# Side-chain replacements in a nanobody against polynucleotide kinase

The target is polynucleotide kinase from Alphaproteobacteria.

Target sequence: MSRDKDKSKSGWIGVDLDGTLAYYDKWRGIEHVGDPIKLMCDRVRGWLTEGKEVKIFTARVTKPKNTIRDGGAQIRAVKAPIEAFCVKEFGVVLEITNVKDFQLIELWDDRAVQVARNTGKKEIWNAWDEGYEKALKDY

Starting nanobody, numbered sequentially along the chain: QVQLQESGGGLVQPGGSLRLSCAASGSDSPFIGIGWYRQPPGKQREWVATIRANGKTQYADSVKGRFAISRDNAKNTVYLQMNDLKPEDTAVYYCNARGPYGESWGQGTQVTVSS

Structure prediction before any mutation:
């Protein structure tokens, strides 16, 4: 059975938009994307220079139901402000999806809870890991 | 600091082709993408195409199927092959190199599509 090392090197990193890449306090319509969150955007910039595949993983592109208008046109309207954010922050358009596939190697999301593999237990980030990350940020 | 020099612009008839070149010189820095923007007369600058550090190519909808971006690593040059040109492709075309913490722009090359 393949472990994460083989698939993680060939797959994509999923990054949530609202609350992860962009400031979010409430829904303000499809044309609004909040200000960039520097730490997360810098992380994405690093991955992109390393040639890693990064995708925006967001509920915003969920297809609408029971609409008179073409759902494809509405999805394009939702994507445009997100693509503009990516071009502004990274200089490139990132793929936007809400579909988890076999090529996903990790997900970055402000509402995600990490589970230790094969245990069902919450993986707990300790104070030393937090202190190390703070030291790198201050450096 | 990366310096970018565009070339290959000019006057071309509708349906014609043109190849733009963007030669990079100066320091060798990591990049996210190298690509092309254009500014049509009286309009804001708009993205056209990008080649990423991993070689993936991306295109604006308005040019998909007509434009092709490529990179020659040995010459440190990025190309934009523009086919089936239309009057709405008339613009100053700018090369852009995006790094993790900054970007560089060329000075631009004029492309005019007119009968």
């Amino acid at each position: 059975m393949s472990r994460d090392k083989d698939k993680s090197k060939s797959g994509w990193i999923g990054v949530d938009l609202d609350g992860t890449l962009a400031y979010y306090d409430k829904w303000r319509g499809i044309e609004h994307v909040g200000d960039p969150i520097k730490l997360m955007c810098d992380r994405v910039r690093g991955w992109l220079t390393e040639g890693k595949e990064v995708k925006i993983f967001t509920a915003r592109v969920t297809k609408p139901k029971n609409t008179i208008r073409d759902g494809g046109a509405q999805i394009r309207a939702v994507k445009a402000p997100i693509e503009a954010f990516c071009v502004k922050e990274f200089g490139v358009v990132l793929e936007i999806t809400n579909v988890k596939d076999f090529q996903l190697i990790e997900l970055w999301d402000d509402r995600a809870v990490q589970v230790a593999r094969n245990t069902g237990k919450k993986e707990i980030w300790n104070a030393w890991d937090e202190g190390y990350e703070k030291a790198l940020k201050d450096y | 600091q990366v310096q970018l020099q565009e070339s290959g612009g000019g006057l071309v008839q509708p349906g014609g082709s043109l190849r733009l070149s963007c030669a990079a010189s100066g320091s060798d820095s990591p990049f996210i993408g190298i690509g092309w923007y254009r500014q049509p007369p009286g309009k804001q600058r708009e993205w056209v195409a990008t080649i990423r550090a991993n070689g993936k190519t991306q295109y604006a909808d308005s040019v998909k199927g007509r434009f092709a971006i490529s990179r020659d690593n040995a010459k440190n040059t990025v190309y934009l092959q523009m086919n089936d040109l239309k009057p709405e492709d008339t613009a100053v075309y700018y090369c852009n190199a995006r790094g993790p913490y900054g970007e560089s722009w060329g000075q631009g090359t004029q492309v005019t599509v007119s009968s």

All structures and binding outcomes here are computed predictions, not measurements.

## CDR2 and the target's valines

Step 1. Would the Arg52Ile/Gln58Val variant bind the target less well than the starting nanobody?

Prediction: Yes, far less well. In the starting binder, Arg52 rests against target Val92, while Gln58 lies against target Val93 and hydrogen-bonds to its backbone. The variant has no reliable modeled pose. A valine side chain cannot make that hydrogen bond, which may matter, but either replacement could be responsible.

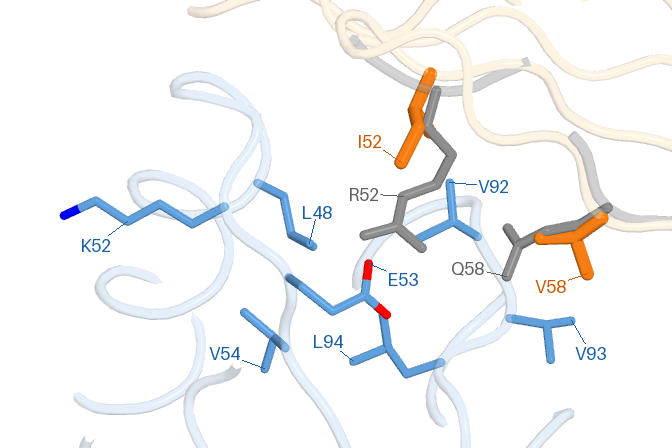
Arg52Ile/Gln58Val overlaid on the earlier pose, with old side chains gray, new ones orange and target residues, including Val92 and Val93, blue. Each close-up shows one of several predicted models, with close polar atoms joined by dashes; the discussion ignores those that don't recur across predictions.

Step 2. Does Arg52Phe hurt or help binding?

Prediction: It hurts greatly. With phenylalanine in place of the arginine that meets target Val92, the binder cannot be placed with confidence. A hydrophobic neighbor might seem to suit phenylalanine, but a broad, rigid ring may not fit where a flexible chain does.

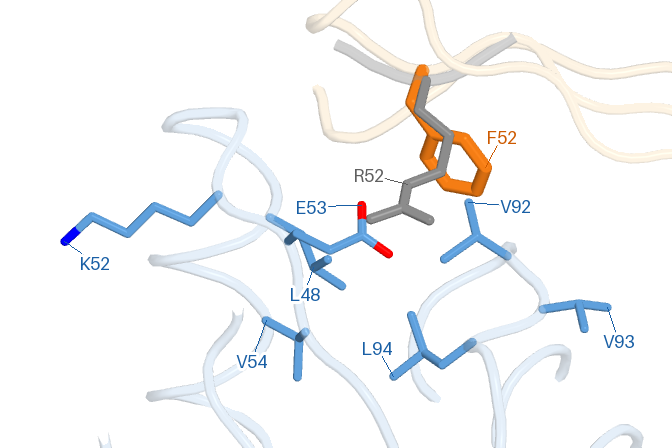
Arg52Phe overlaid on the earlier pose, near target Leu48, Glu53 and Val92.

## CDR1 and its neighboring loops

Step 3. How does Ile32Gln compare with the running best, still the starting design?

Prediction: It probably underperforms by a wide margin. Binder Ile32 nestles against target Arg45, Leu48 and Val92, whereas the glutamine variant finds no convincing pose. The likely reason is that a polar amide is costly to bury against a largely nonpolar patch.

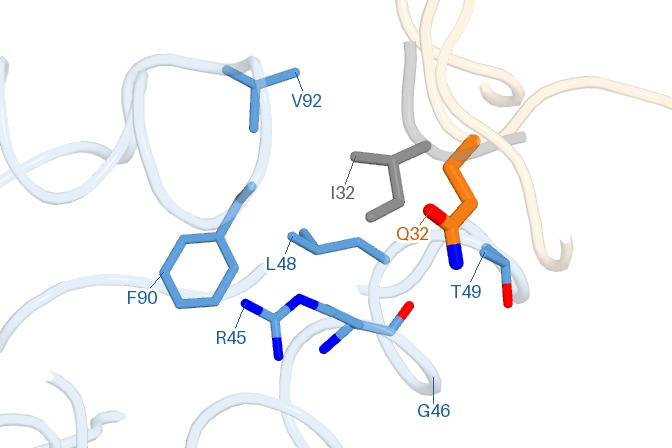
Ile32Gln overlaid on the earlier pose, among target Arg45, Leu48 and Val92.

Step 4. Would Ser29Leu/Gly99Leu bind less well than the running best?

Prediction: Yes, much less well. Neither Ser29 in the binder's CDR1 nor Gly99 in its CDR3 touches the target consistently, yet the variant's placement becomes uncertain. The contacts do not explain this, though the larger side chains might disturb the shapes of the loops.

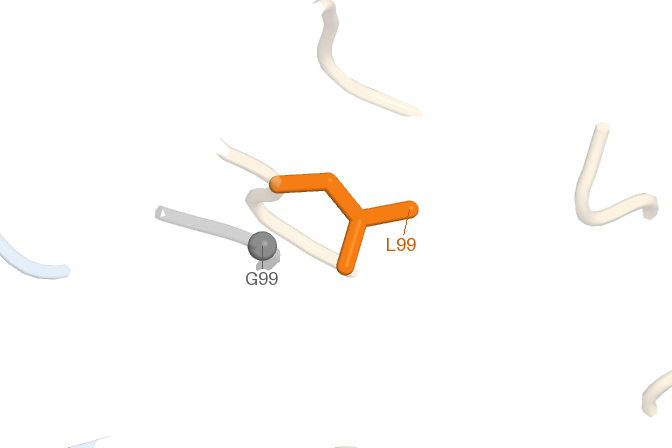
Gly99Leu overlaid on the earlier pose, with no target residue near enough to draw.

Step 5. Does Phe31Tyr/Arg52Glu hurt or help binding?

Prediction: It helps, and both replacements enter the running best. Binder Phe31 grazes target Leu48 and Thr49, while Tyr31 grazes only Thr49. Glu52 keeps the contact that arginine makes with target Val92. Elsewhere, binder Gln58 gains contact with Val92, and binder Lys56 loses its salt bridge to target Glu53.

That salt bridge therefore seems dispensable. CDR2 may settle better against the target's valines, but neither replacement can take the credit alone.

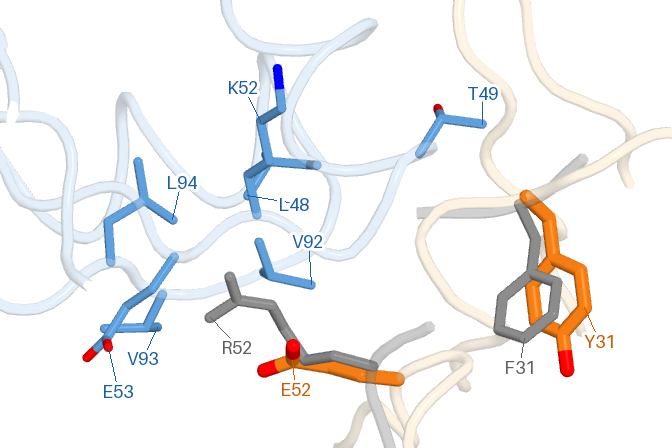
Phe31Tyr/Arg52Glu with target Leu48, Thr49, Glu53 and Val92.

## CDR3, CDR1 and the target's helix ends

Step 6. How does Arg98Gly/Gly99Ala fare against the new running best?

Prediction: It probably falls far short. Binder Arg98 hydrogen-bonds to the backbone of target Lys88 and Glu89 and lies against Phe90 and Gly91, while binder Gly99 only brushes target Arg45 and Thr49. No dependable pose emerges for the variant.

Arginine suits the end of a helix, where backbone carbonyls are free to accept hydrogen bonds. Removing it is a plausible cause, although alanine at position 99 could also strain the loop.

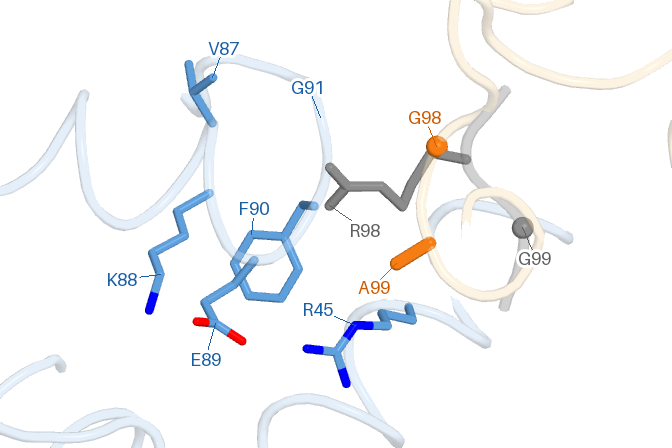
Arg98Gly/Gly99Ala overlaid on the earlier pose, beside target Arg45 and Val87 through Gly91.

Step 7. Would Ile32Leu/Arg98Thr bind less well than the running best?

Prediction: Yes, by a large margin. The model cannot settle on a pose. Leucine stays hydrophobic but presents a different shape to target Arg45, Leu48 and Val92. Threonine is probably too short to reach the target backbone at Lys88 and Glu89 as arginine does. The two effects cannot be separated here.

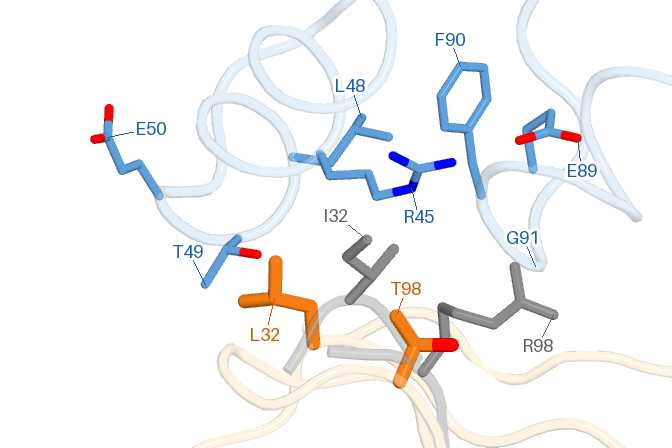
Ile32Leu/Arg98Thr overlaid on the earlier pose, with target Arg45, Leu48, Glu89 and Phe90.

Step 8. Does Tyr31Leu/Ile32Met hurt or help binding?

Prediction: It hurts badly. Binder Tyr31 only skims target Thr49, while Ile32 sits against Arg45, Leu48 and Val92, and the variant has no trustworthy placement. Methionine is nonpolar too, so this patch may need isoleucine's compact, branched shape. Losing the ring at position 31 could also contribute.

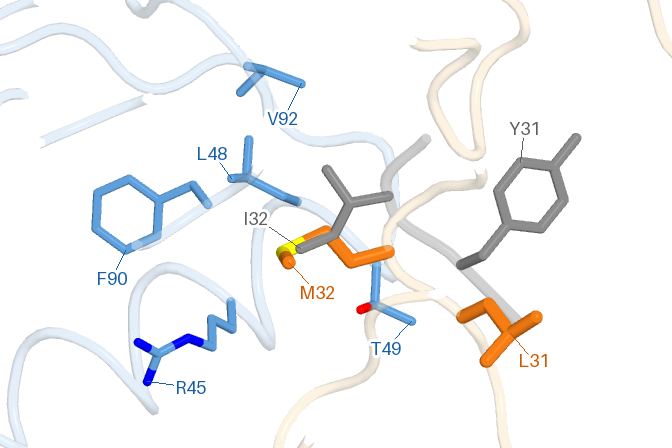
Tyr31Leu/Ile32Met with target Arg45, Leu48, Thr49 and Val92.

Step 9. How does Glu52Asp/Arg98Ser compare with the running best?

Prediction: It probably performs far worse. Aspartate keeps the charge but shortens the side chain that meets target Val92. Serine can donate a hydrogen bond, but it lacks arginine's charge and its reach toward target Lys88 and Glu89. The resulting pose is uncertain, and lost reach at either site could be the reason.

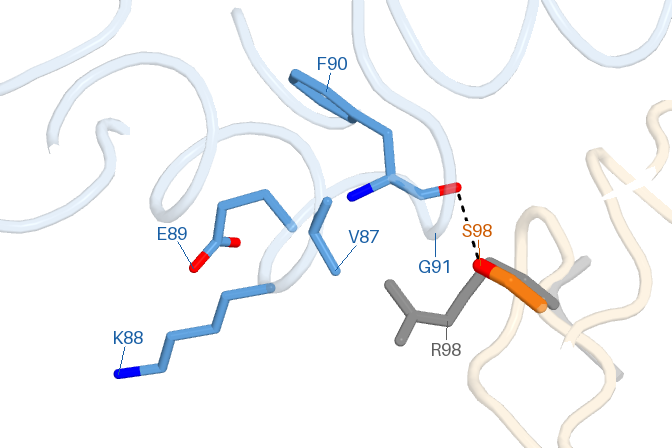
Arg98Ser beside target Val87 through Gly91.

Step 10. Would Arg98His/Pro100Gly bind less well than the running best?

Prediction: Yes, less well. Binder His98 still lies against target Phe90 and Gly91, but the backbone hydrogen bonds to Lys88 and Glu89 are gone. Binder Pro100 rests on target Thr49, whereas Gly100 only grazes Arg45 and Thr49. The missing bonds may account for the drop, as may a looser loop with glycine in place of proline.

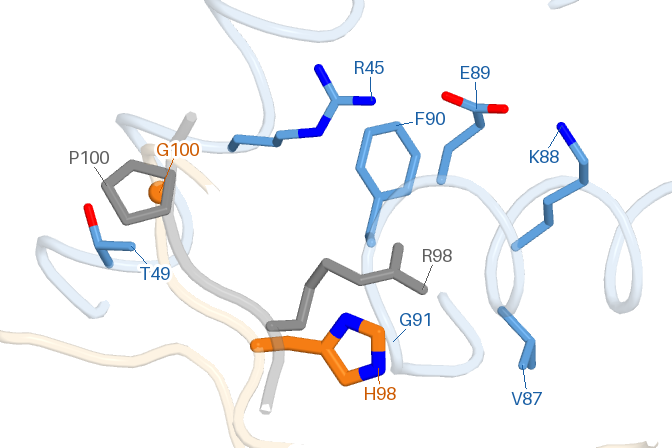
Arg98His/Pro100Gly with target Arg45, Thr49 and Val87 through Gly91.

## The rim around target Thr49

Step 11. Does Pro30Glu/Glu52Tyr hurt or help binding?

Prediction: It hurts severely. In the running best, Pro30 leans on target Thr49 and Glu52 on target Val92, but the variant yields no credible pose. The result agrees with step 2 in suggesting that a ring fits poorly at binder position 52, though losing the proline may also unsettle CDR1.

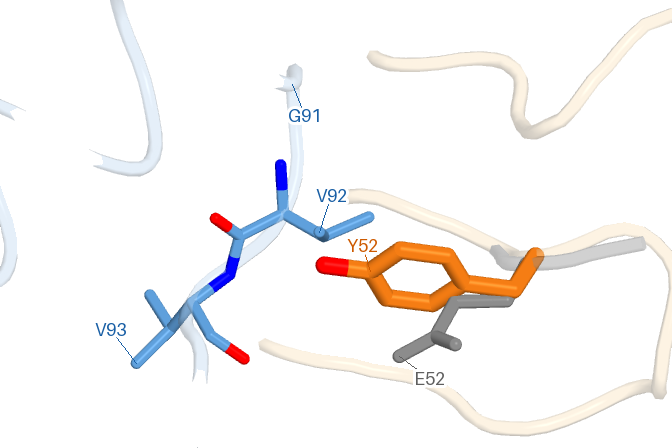
Glu52Tyr overlaid on the earlier pose, near target Gly91, Val92 and Val93.

Step 12. How does Tyr31Trp measure up to the running best?

Prediction: It probably matches it, and Tyr31 stays. Either ring makes only glancing contact with target Thr49, and the variant loses the contact between binder framework Tyr37 and target Val87. A larger ring seems to add little at a position that hardly meets the target.

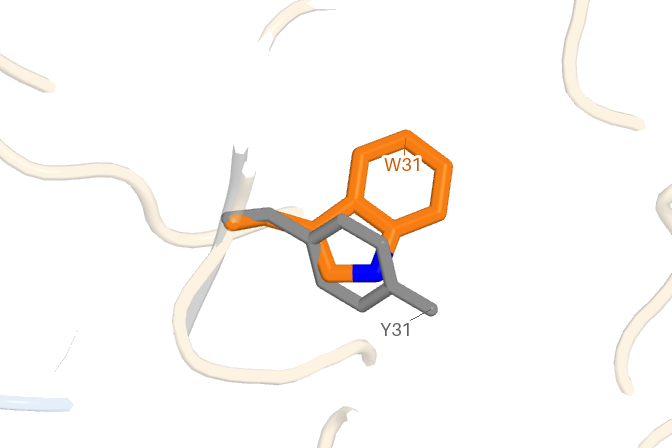
Tyr31Trp, with no target residue close enough to show.

Step 13. Would Pro100Tyr bind less well than the running best?

Prediction: No, about as well, and the replacement is not kept. Proline's contact with target Thr49 gives way to tyrosine's contacts with Arg45 and Gly46 on the same helix. This looks like an even trade, and it suggests that proline's rigidity is not essential here.

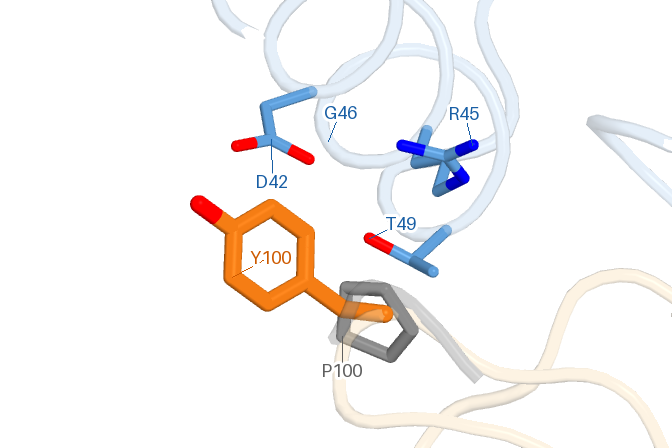
Pro100Tyr with target Asp42, Arg45, Gly46 and Thr49.

## The loops across both target segments

Step 14. Does Pro30Val/Arg98Trp hurt or help binding?

Prediction: It hurts a great deal. The binder has no well-defined pose once Pro30, against target Thr49, and Arg98, against target Lys88 through Gly91, are replaced. Tryptophan offers ample surface but probably cannot reproduce arginine's hydrogen bonds. The valine's share in the loss is unknown.

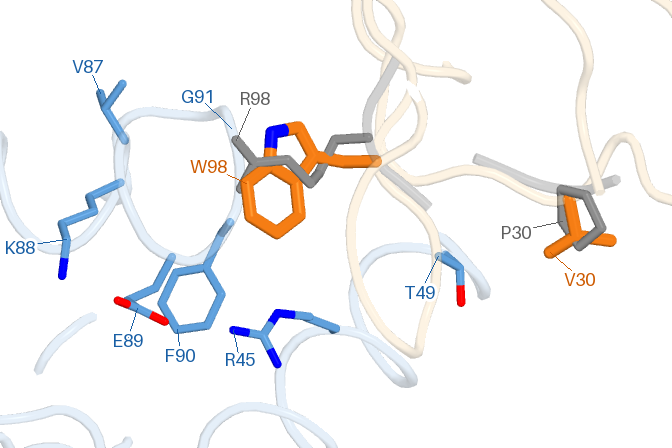
Pro30Val/Arg98Trp with target Arg45, Thr49 and Val87 through Gly91.

Step 15. How does Pro100Lys compare with the running best?

Prediction: It probably outperforms it, and Lys100 is carried forward. The contact at this position moves from target Thr49 to Gly46. Glycine leaves the helix surface open, and a flexible lysine may lie along it more comfortably than tyrosine does. Attraction to nearby target Asp42 is conceivable, but no salt bridge appears in the model.

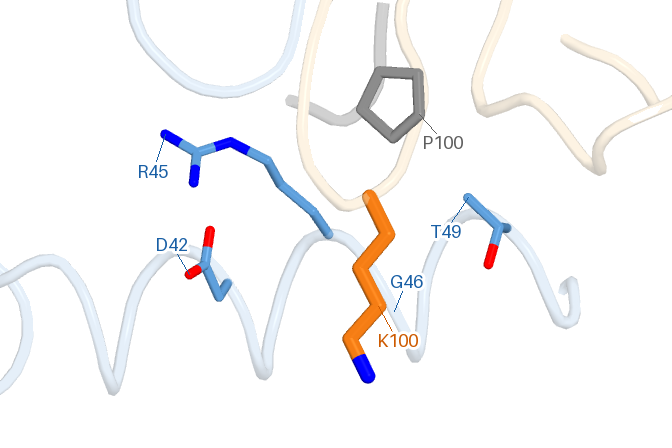
Pro100Lys with target Asp42, Arg45, Gly46 and Thr49.

Step 16. Would Glu52Val/Tyr101Phe bind less well than the running best?

Prediction: No, it would bind better, and both replacements are kept. Binder Val52 touches target Val92 more lightly than glutamate does, and neither ring at binder position 101 makes lasting contact with the target. The contacts do not explain the gain. Removing a charge beside a nonpolar surface might help, but the phenylalanine could equally act through the shape of CDR3.

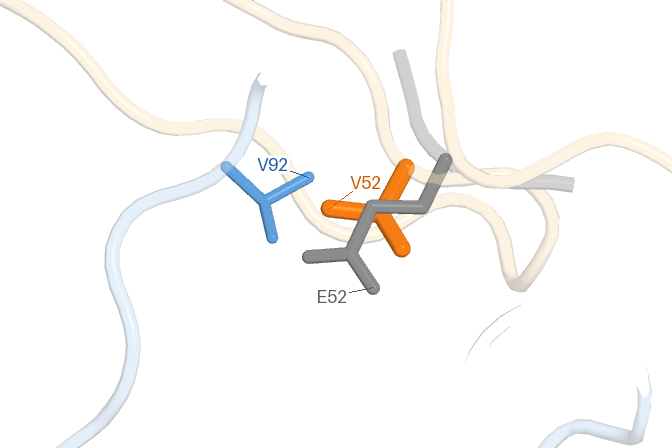
Glu52Val beside target Val92.

Step 17. Does Tyr31Ser/Arg98Glu hurt or help binding?

Prediction: It hurts greatly. The variant cannot be positioned reliably. Glutamate cannot donate arginine's hydrogen bonds to the backbone of target Lys88 and Glu89, and its negative charge is probably unwelcome near their carbonyls. Serine also removes the ring that brushes target Thr49, which may add to the loss.

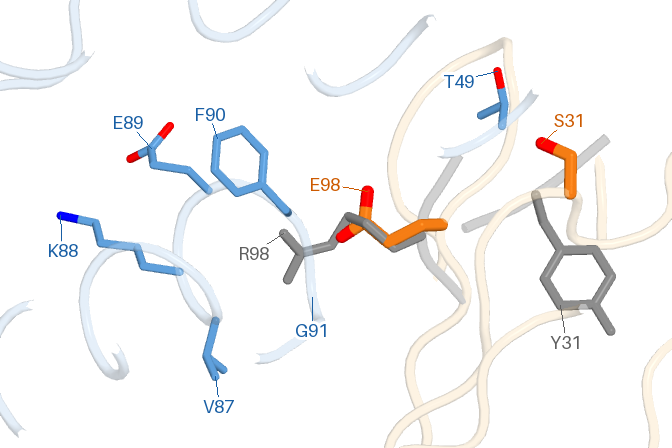
Tyr31Ser/Arg98Glu overlaid on the earlier pose, with target Thr49 and Val87 through Gly91.

Step 18. How does Gln58Tyr/Lys100Trp fare against the running best?

Prediction: It probably underperforms by far. Binder Gln58 lies against target Val92 and Val93 and hydrogen-bonds to the Val93 backbone, while Lys100 rests on target Gly46. With both replaced by rings, no clear pose remains. Since position 100 tolerates tyrosine, suspicion leans toward the loss of glutamine, though tryptophan may simply be too large.

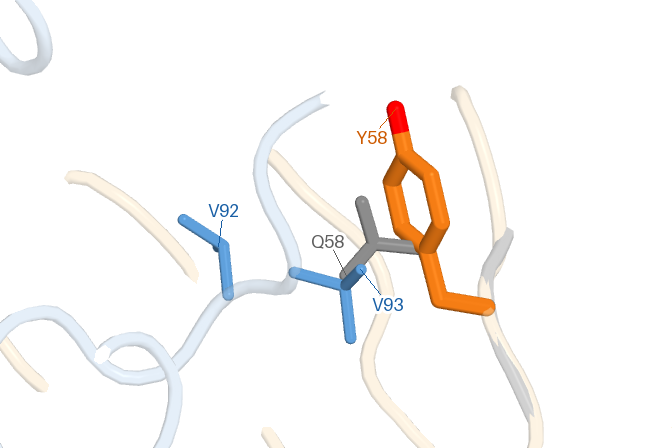
Gln58Tyr overlaid on the earlier pose, beside target Val92 and Val93.

## The whole interface

The best design comes from step 16. It carries Phe31Tyr/Arg52Val/Pro100Lys/Tyr101Phe, has a confidently modeled interface and is predicted to bind far better than the starting nanobody.

Final sequence: QVQLQESGGGLVQPGGSLRLSCAASGSDSPYIGIGWYRQPPGKQREWVATIVANGKTQYADSVKGRFAISRDNAKNTVYLQMNDLKPEDTAVYYCNARGKFGESWGQGTQVTVSS

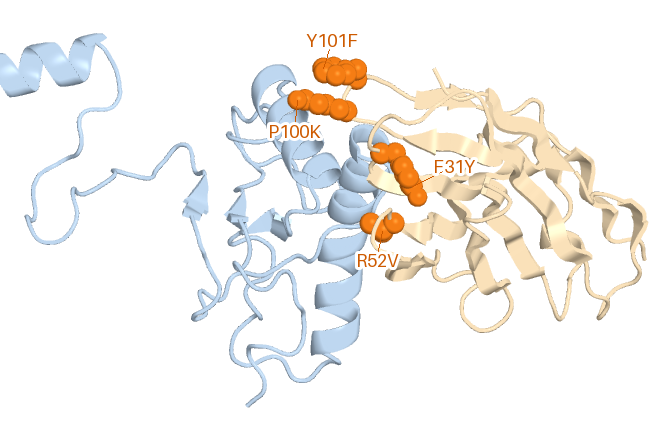
The final complex, with the target pale blue, the binder pale orange and the side chains that differ from the start as orange spheres.

The predictions favor keeping binder Ile32, Gln58 and Arg98 as the core of the interface. Ile32 supplies a branched, nonpolar side chain against target Arg45, Leu48, Thr49 and Val92. Gln58 offers an amide to the target backbone at Val93, and Arg98 extends a long, positive hydrogen-bond donor to the backbone of Lys88 and Glu89. Every variant that alters one of these is predicted to bind less well, although only Ile32 is ever replaced alone.

Around them, binder Tyr37 meets target Val87, Trp47 meets Val87 and Val93, and Thr50 hydrogen-bonds to the Gly91 backbone. No step tests these supporting positions.

The room for change lies at the edges. The predictions favor lysine at binder position 100, accept any of the aromatic residues tried at 31, and accommodate glutamate or valine at 52, each of which arrives as half of a successful pair. They argue against a polar side chain at 32, an aromatic ring at 52, and replacements that give up the hydrogen bonds from 58 and 98 to the target's backbone.